# Reading a Nanobody Interface: Edits Against a UPF0033 Domain Protein

## The two sequences and the site

The target was a UPF0033 domain-containing protein from Moorellaceae; the sequence shown may be one domain of a longer protein. The binder was a nanobody, a single antibody domain that usually meets its target through three loops, the CDRs, with some help from the framework between them. Both chains are numbered sequentially from their first residue, so the nanobody numbers do not follow an antibody scheme.

Target sequence: MAVYRLDTCGEMCPIPIVRTKVKLKELQPGDLLIVTSDHSCTSRSLAETVQKMGHRVEVREVAHGVWEVVIEKV

Starting nanobody: EVQLVESGGGLVQAGGSLRLSCVASGIDVSDHVLAWYRQPPGNERDWVATIDGDELYYADSVKGRFTVSRDNAKNTLYLQMNSLEPEDTATYYCWDVNNEIWGQGTLVTVSS

Predicted complex (target, then binder):
């Protein structure tokens, strides 16, 4: 069980979603991936996409205008 | 070792067409998510297009004019650029999303 981070600040759709999908393929069930975004619409779209893939996801605002999408690979 | 080598850049008149190539080694382009970016002179690198399996994505500024594709047999990514405008002048880079590797870039200059 490991924790990985992916910084997508400054990037717009579809890039954060595509990068997240690629990274998740490299992880094992039970691993965490924390994706940082500075665009709320991007973080919501990412969370929806990952949830549809079957993973557990939580979105949290960690600073003004900065969100973390916390993904547990299932 | 993963390498991406872009080619096909050059000087072209506005309204013209150009096809860029990105030859990959050390990966199989059919198994990777690949993208084109461009860096206009004096500006930041901007996203242009992405190919993810059968899914194609384009920046609004290039939709309808540019087409991304690949030839799996040649292990090559392409960017077909039509109806070129002076604002398309930039160094174009291919990007392997999986490995986070850039090519060296190829310069495209569009004159009016």
């Amino acid at each position: 069980m490991a924790v990985y981070r992916l910084d997508t600040c400054g990037e717009m759709c579809p890039i954060p979603i595509v990068r997240t999908k690629v990274k998740l393929k490299e992880l094992q069930p039970g691993d965490l991936l924390i994706v940082t975004s500075d665009h709320s619409c991007t973080s919501r779209s990412l969370a929806e996409t990952v949830q549809k893939m079957g993973h557990r996801v939580e979105v949290r605002e960690v600073a003004h205008g900065v969100w973390e999408v916390v993904i547990e690979k299932v | 070792e993963v390498q991406l080598v872009e080619s096909g850049g050059g000087l072209v008149q506005a309204g013209g067409s150009l096809r860029l190539s990105c030859v990959a080694s050390g990966i199989d382009v059919s198994d990777h998510v690949l993208a084109w970016y461009r860096q206009p002179p004096g500006n930041e690198r901007d996203w242009v297009a992405t190919i993810d399996g059968d899914e194609l994505y384009y920046a609004d500024s290039v939709k309808g004019r540019f087409t991304v594709s690949r030839d799996n047999a040649k292990n090559t990514l392409y960017l077909q650029m039509n109806s070129l405008e002076p604002e398309d002048t930039a160094t174009y880079y291919c990007w392997d999303v999986n490995n986070e590797i850039w090519g060296q870039g190829t310069l495209v200059t569009v004159s009016s």

The structures and the binding outcomes below were all computed by a model, and none was measured.

The site lay mostly on target helices. Pro14, Ile15, Val18 and Val22 gave it a nonpolar character, while Arg19, Lys21 and Lys25 added positive charge. Glu26 and the loop residue Cys13 were also part of it.

In the starting design, the binder's Val33, in the first CDR, packed against target Val18 and Val22. Framework Trp47 covered target Pro14 and Ile15, and Tyr57, in the second CDR, also rested on Pro14. Asp52 in that CDR formed a salt bridge with target Lys21. In the third CDR, Val97 packed against target Arg19, Asn98 against Val22, and Glu100 formed a salt bridge with Arg19.

Each variant below was compared with the best design so far, called the parent.

## The third CDR beside target Arg19 and Val22

The first variant carried E100W, which put a large aromatic side chain in place of an acidic one. It was predicted to bind the target less strongly than the parent, so Glu100 was kept. In the parent, Glu100 paired with target Arg19; the model could not place Trp100 with confidence. Losing a negative charge beside an arginine probably contributed, since tryptophan cannot form a salt bridge.

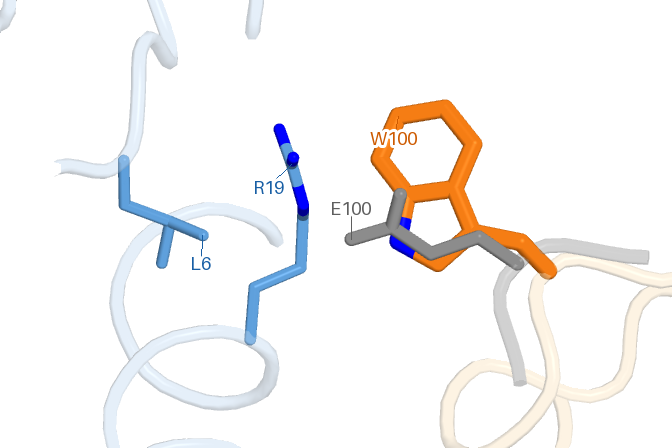
E100W beside target Leu6 and Arg19, with the old side chain in gray, the new one in orange and the target's residues in blue. Throughout, dashed lines are the polar contacts of just the one model drawn; the text follows the consensus of the predictions, so the two can differ.

The next variant, V97Y, replaced a compact nonpolar residue with a larger aromatic one bearing a hydroxyl. The model classed it as affinity-reducing, and the parent kept Val97. That valine had packed against target Arg19, whereas the tyrosine had no dependable position in the computed complex. Its added bulk, its polar hydroxyl or both may have suited this spot poorly.

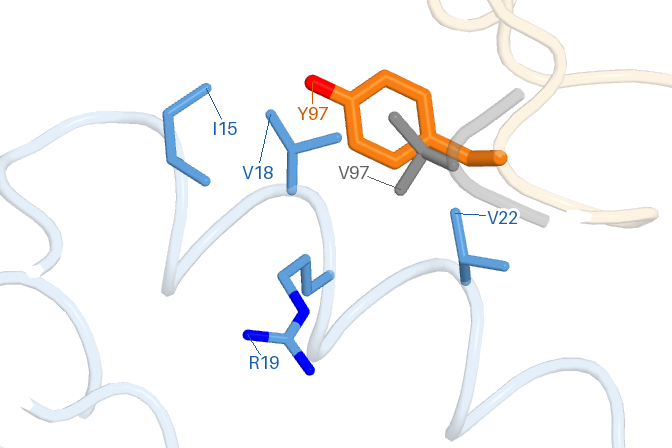
V97Y near target Ile15, Val18, Arg19 and Val22.

N98Q followed, lengthening a side chain while keeping its amide. Relative to the parent, it was predicted to be detrimental to binding, and Asn98 stayed. Asn98 had packed against target Val22, and the model gave Gln98 no reliable placement. Because the two residues share the same polar group, the extra length is the likelier source of trouble.

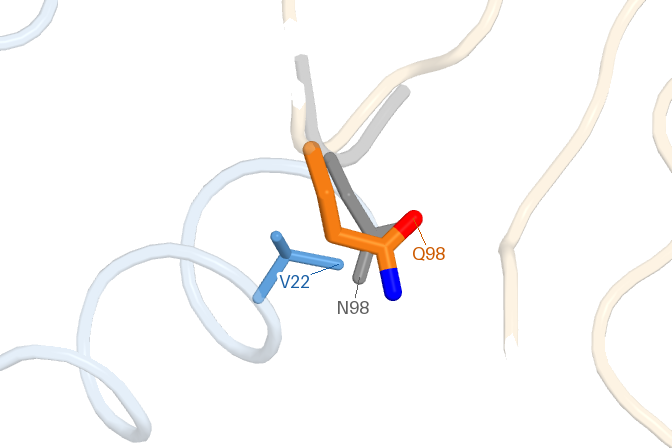
N98Q near target Val22.

## The first and second CDRs along the helices

D52E changed the second CDR, extending an acidic side chain without altering its charge. The predicted consequence was preserved binding, about equal to the parent's, and the design went forward with Asp52. Both residues formed a salt bridge with target Lys21. The shared negative charge plausibly explains the similar result, with the added length making little difference.

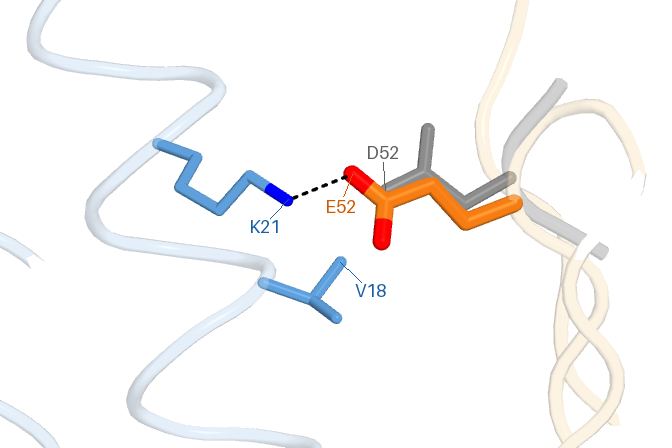
D52E near target Val18 and Lys21.

In the first CDR, V33S exchanged a nonpolar side chain for a smaller, polar one. The edited binder was predicted to bind the target more strongly, and it became the new parent. Val33 had packed against target Val18 and Val22, while Ser33 made only slight contact with them. Meanwhile the binder's Asp52 gained packing against Val18. The smaller side chain may have let neighboring residues settle closer, though the contacts alone do not prove it.

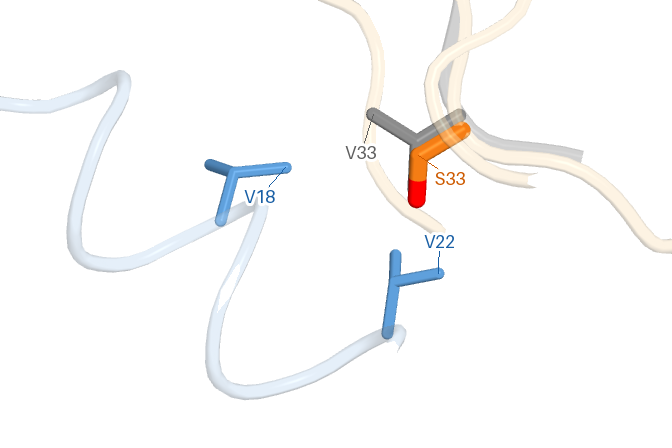
V33S near target Val18 and Val22.

The same position was then edited again, this time with S33Y, a change from a small side chain to a large aromatic one. The model classed this variant as affinity-reducing, so Ser33 remained in the parent. Ser33 had only grazed target Val18 and Val22, and the computed structure left the position of Tyr33 uncertain. The tyrosine was probably too large for the space available.

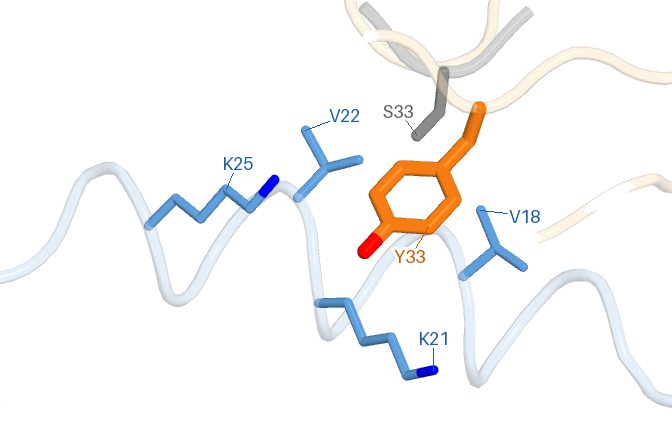
S33Y near target Val18, Lys21, Val22 and Lys25.

D28S, also in the first CDR, replaced an acidic residue with a small neutral one. It was predicted to be neutral for binding relative to the parent, which retained Asp28. Neither side chain had a lasting contact with the target. That fits the lack of effect: a residue away from the interface has little direct way to influence it.

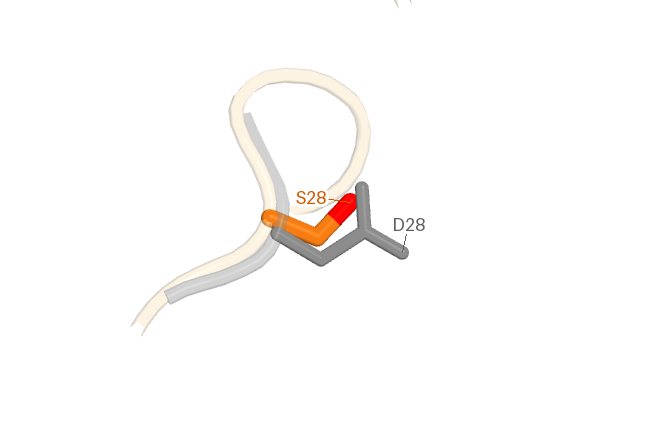
D28S, with no target residue close enough to be drawn.

Y57K moved to the second CDR and swapped an aromatic side chain for a flexible, positively charged one. The predicted consequence was greatly weakened binding, and the parent kept Tyr57. The tyrosine had packed against target Pro14, but Lys57 had no trustworthy pose. Lysine lacks the aromatic ring that can cover a proline, and it added positive charge to a site already rich in it.

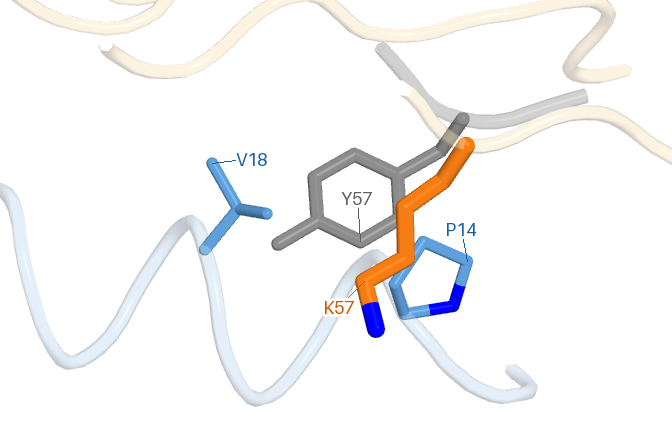
Y57K near target Pro14 and Val18.

## Binder positions 95, 55 and 97

W95D, in the third CDR, replaced a large aromatic residue with a small acidic one. The model expected this binder to bind far less strongly, so Trp95 was retained. In the parent, Trp95 packed against target Arg19; Asp95 was not confidently placed. An acidic residue might seem welcome near an arginine, but here its charge evidently did not make up for the loss of the broad aromatic surface.

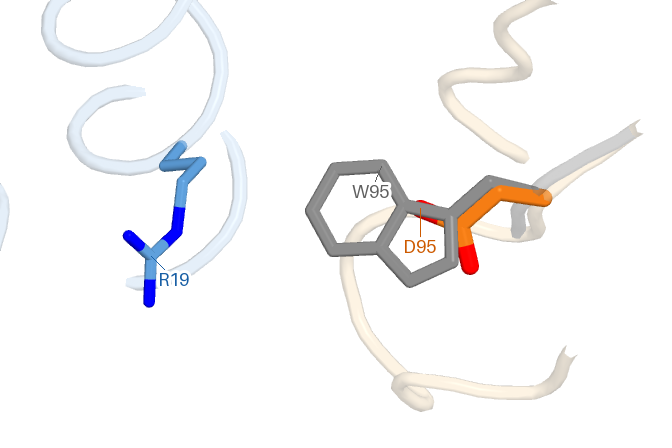
W95D near target Arg19, with the variant laid onto the earlier design's pose.

E55S, in the second CDR, removed an acidic side chain and left a short polar one. It was classed as affinity-neutral, with predicted binding about the same as the parent's, and Glu55 was kept. Glu55 had formed a salt bridge with target Lys21, while Ser55 made no stable contact with the target. The model therefore seemed to assign this salt bridge little net value, perhaps because it lay in a solvent-exposed place.

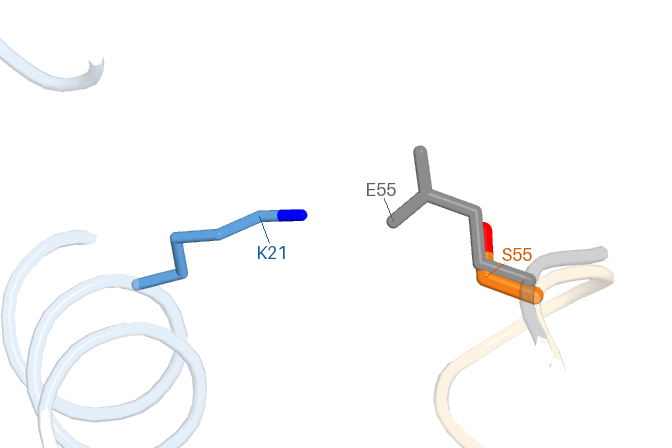
E55S near target Lys21.

V97W returned to the third CDR, replacing valine with the largest of the aromatic residues. Relative to the parent, it was likely detrimental to binding according to the model, and Val97 stayed. By this stage Val97 packed against both target Val18 and Arg19, but Trp97 could not be positioned reliably. Tryptophan's size is a reasonable suspect, as it offered far more bulk than the valine it replaced.

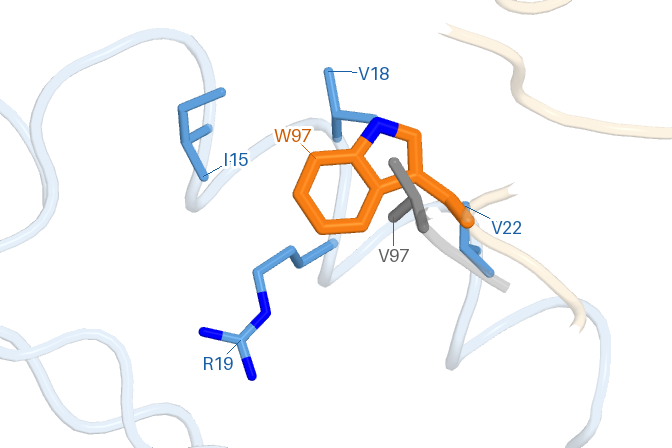
V97W near target Ile15, Val18, Arg19 and Val22.

## Binder positions 33 and 50

S33T added a single methyl group to the serine in the first CDR while keeping its hydroxyl. Weakened binding was the predicted consequence, and Ser33 remained. Thr33 packed against target Val22 more firmly than Ser33 had, and the binder's Tyr57 gained contact with Val18. In exchange, Asp52 and Val97 both lost their packing against Val18. Even this small increase in size appeared to disturb the neighbors, so a firmer contact at one position did not mean a better interface overall.

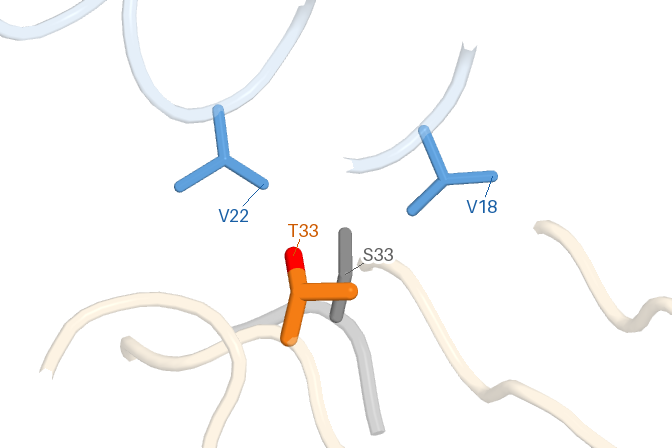
S33T near target Val18 and Val22.

T50V, in the second CDR, replaced a hydroxyl with a methyl group, leaving the side chain similar in size but nonpolar. The edited binder was predicted to bind the target much more strongly, and it became the new parent. Thr50 and Val50 both packed against target Val18, so the list of contacts does not account for so large a change. A plausible reason is that a nonpolar side chain suited this greasy patch better than one with a hydroxyl to bury.

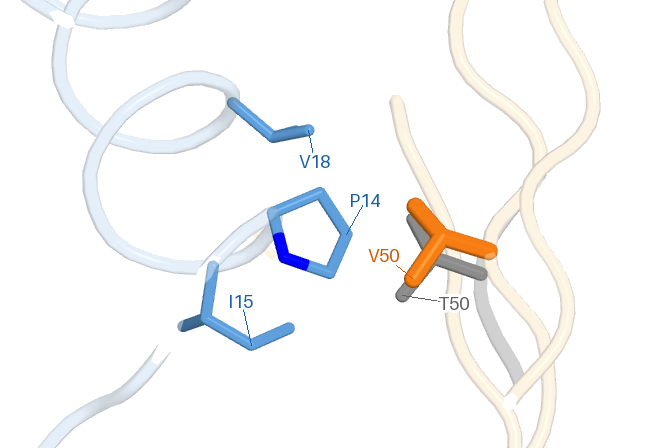
T50V near target Pro14, Ile15 and Val18.

## Binder position 97 beside target Val18 and Arg19

V97T made the opposite kind of exchange in the third CDR, putting a hydroxyl where valine had a methyl group. The model classed the variant as strongly affinity-reducing, and Val97 stayed in the parent. Val97 had packed against target Val18, Arg19 and Val22; Thr97 kept the last two but lost Val18. Elsewhere, the binder's Asp52 also lost Val18, Trp95 lost its packing on Arg19, and Glu100 lost its salt bridge with Arg19. With size nearly unchanged, the added polarity is the likeliest trigger.

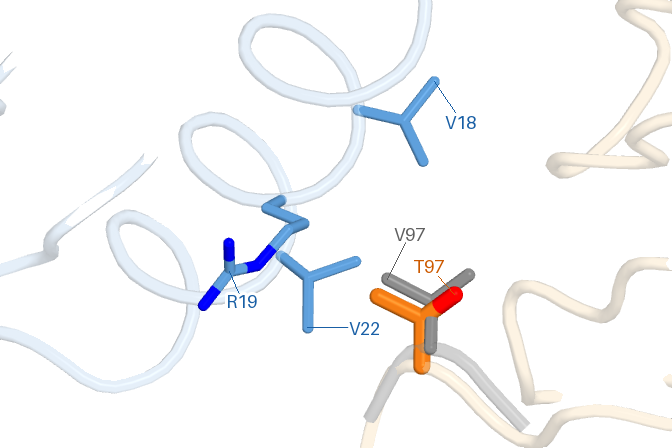
V97T near target Val18, Arg19 and Val22.

V97F placed a nonpolar aromatic ring at the same position. Relative to the parent, it was predicted to be beneficial for binding the target, and it was carried forward as the new parent. Phe97 packed against target Ile15, Val18 and Arg19, gaining Ile15 and giving up Val22. Trp95 and Glu100 again lost their contacts with Arg19, yet the predicted outcome still improved. The larger nonpolar surface probably more than offset those losses.

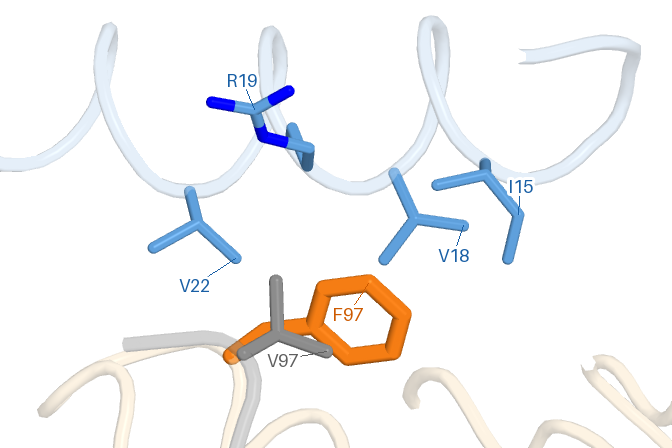
V97F near target Ile15, Val18, Arg19 and Val22.

F97Y then added one hydroxyl to the new ring. The predicted consequence was weakened binding, so Phe97 was kept. Both side chains packed against target Ile15, Val18 and Arg19, which means the contacts do not reveal the difference. The hydroxyl is the only chemical change, and the cost of placing a polar group in largely nonpolar surroundings is a sensible inference.

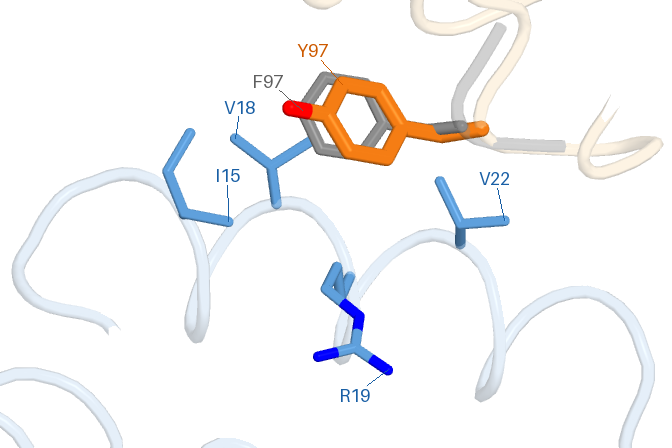
F97Y near target Ile15, Val18, Arg19 and Val22.

## Binder positions 29, 99 and 50

V29I enlarged a nonpolar side chain in the first CDR by one carbon. The variant was predicted to bind the target just as strongly as the parent, which kept Val29. Neither residue held a steady contact with the target. A slight change in size at a position outside the interface would be expected to matter little.

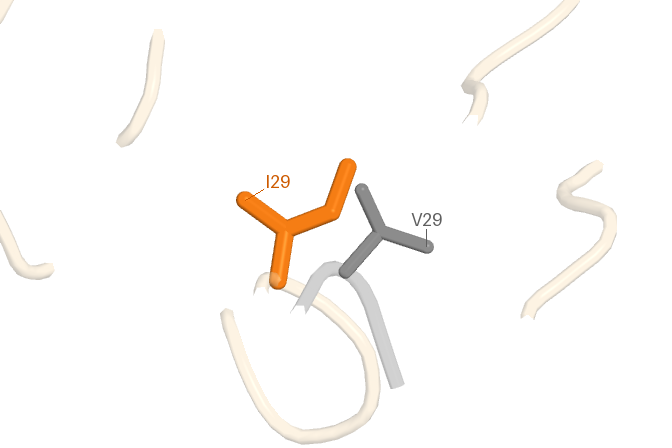
V29I, with no target residue close enough to be drawn.

N99D gave the third CDR an extra negative charge with almost no change in side-chain size. The model classed it as affinity-neutral, and Asn99 was retained. Neither Asn99 nor Asp99 formed a lasting contact with the target. Although the site contains several positive residues, the new charge was apparently not placed where it could pair with one.

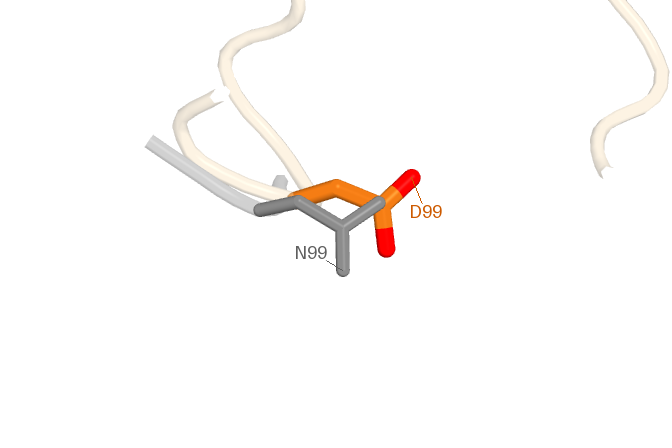
N99D, with no target residue close enough to be drawn.

V50I revisited the second CDR, adding one carbon to the valine there. It was likely neutral for binding relative to the parent, according to the model, and Val50 stayed. Both side chains made only light contact with target Pro14, Ile15 and Val18. Both are also nonpolar and branched, which fits the similar prediction.

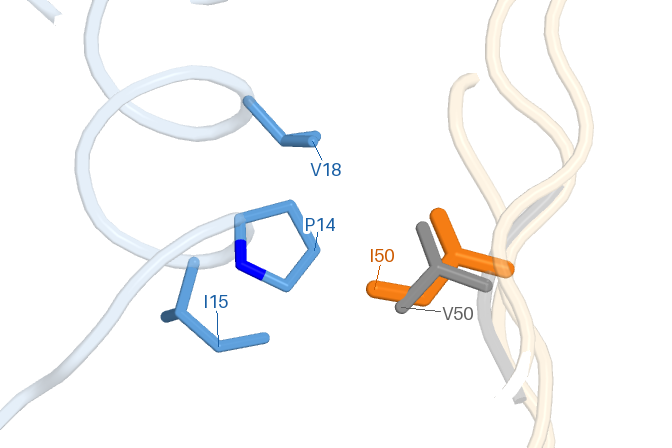
V50I near target Pro14, Ile15 and Val18.

## The final design and its interface

The best design carried three edits relative to the start: V33S, T50V and V97F. Its predicted binding was far stronger than that of the starting nanobody, although the model was only moderately confident in the interface.

Final nanobody: EVQLVESGGGLVQAGGSLRLSCVASGIDVSDHSLAWYRQPPGNERDWVAVIDGDELYYADSVKGRFTVSRDNAKNTLYLQMNSLEPEDTATYYCWDFNNEIWGQGTLVTVSS

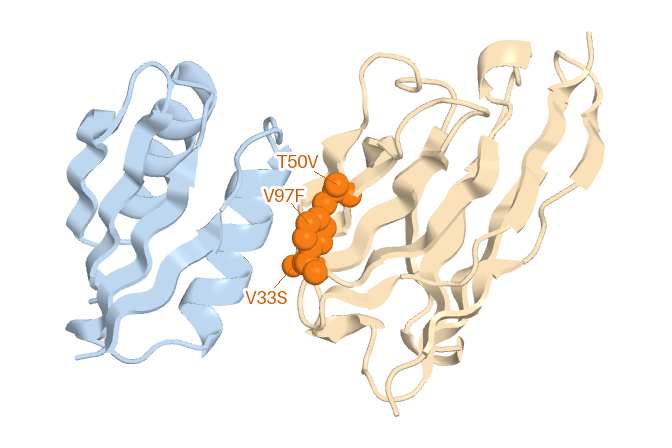
The whole final complex, with the target in pale blue, the binder in pale orange and the side chains that differ from the start shown as orange spheres.

## What this target wants from a binder

The predictions favored a nonpolar center with acidic residues beside it. In the final model, the binder's Trp47 covered target Pro14 and Ile15, Tyr57 packed on Pro14, and Phe97 reached Ile15, Val18 and Arg19. Asn98 packed on Val22. Asp52 touched Val18 and, like Glu55, formed a salt bridge with Lys21.

Position 97 gave the fullest lesson. Phenylalanine was favored over valine, while threonine and tyrosine fared worse than the parents they were tested in. A nonpolar side chain of moderate to large size, without a hydroxyl, fits all of those results. Tryptophan also did poorly, but it was tested before T50V was in place, so its limit is less certain in the final setting.

Position 50 favored a nonpolar, branched side chain: valine was predicted to be much better than threonine, and isoleucine matched valine. Position 33 favored the small serine over valine, threonine and tyrosine, which suggests avoiding bulk there even when a larger residue would gain a contact of its own.

At position 57, the predictions favored an aromatic residue and strongly disfavored lysine. Position 95 likewise favored tryptophan over aspartate, even though Trp95 no longer had a listed contact in the final model. Position 98 favored asparagine over the longer glutamine. Trp47 was never edited, so its importance is inferred from its contacts alone.

The lessons about charge are more modest. Position 52 accepted either acidic residue opposite target Lys21, but no neutral replacement was tried. At position 55, serine did about as well as glutamate, so that salt bridge looked dispensable when tested. Glutamate was favored over tryptophan at position 100, yet V97F was predicted to improve binding even as Glu100 lost its salt bridge.

For a new binder to this site, the predictions favor building the nonpolar contacts first, keeping acidic residues near target Lys21, and leaving room around position 33. They advise against hydroxyls at positions 50 and 97 and against lysine at position 57. Changes at positions 28, 29 and 99, which lacked steady contact with the target, offered little in either direction.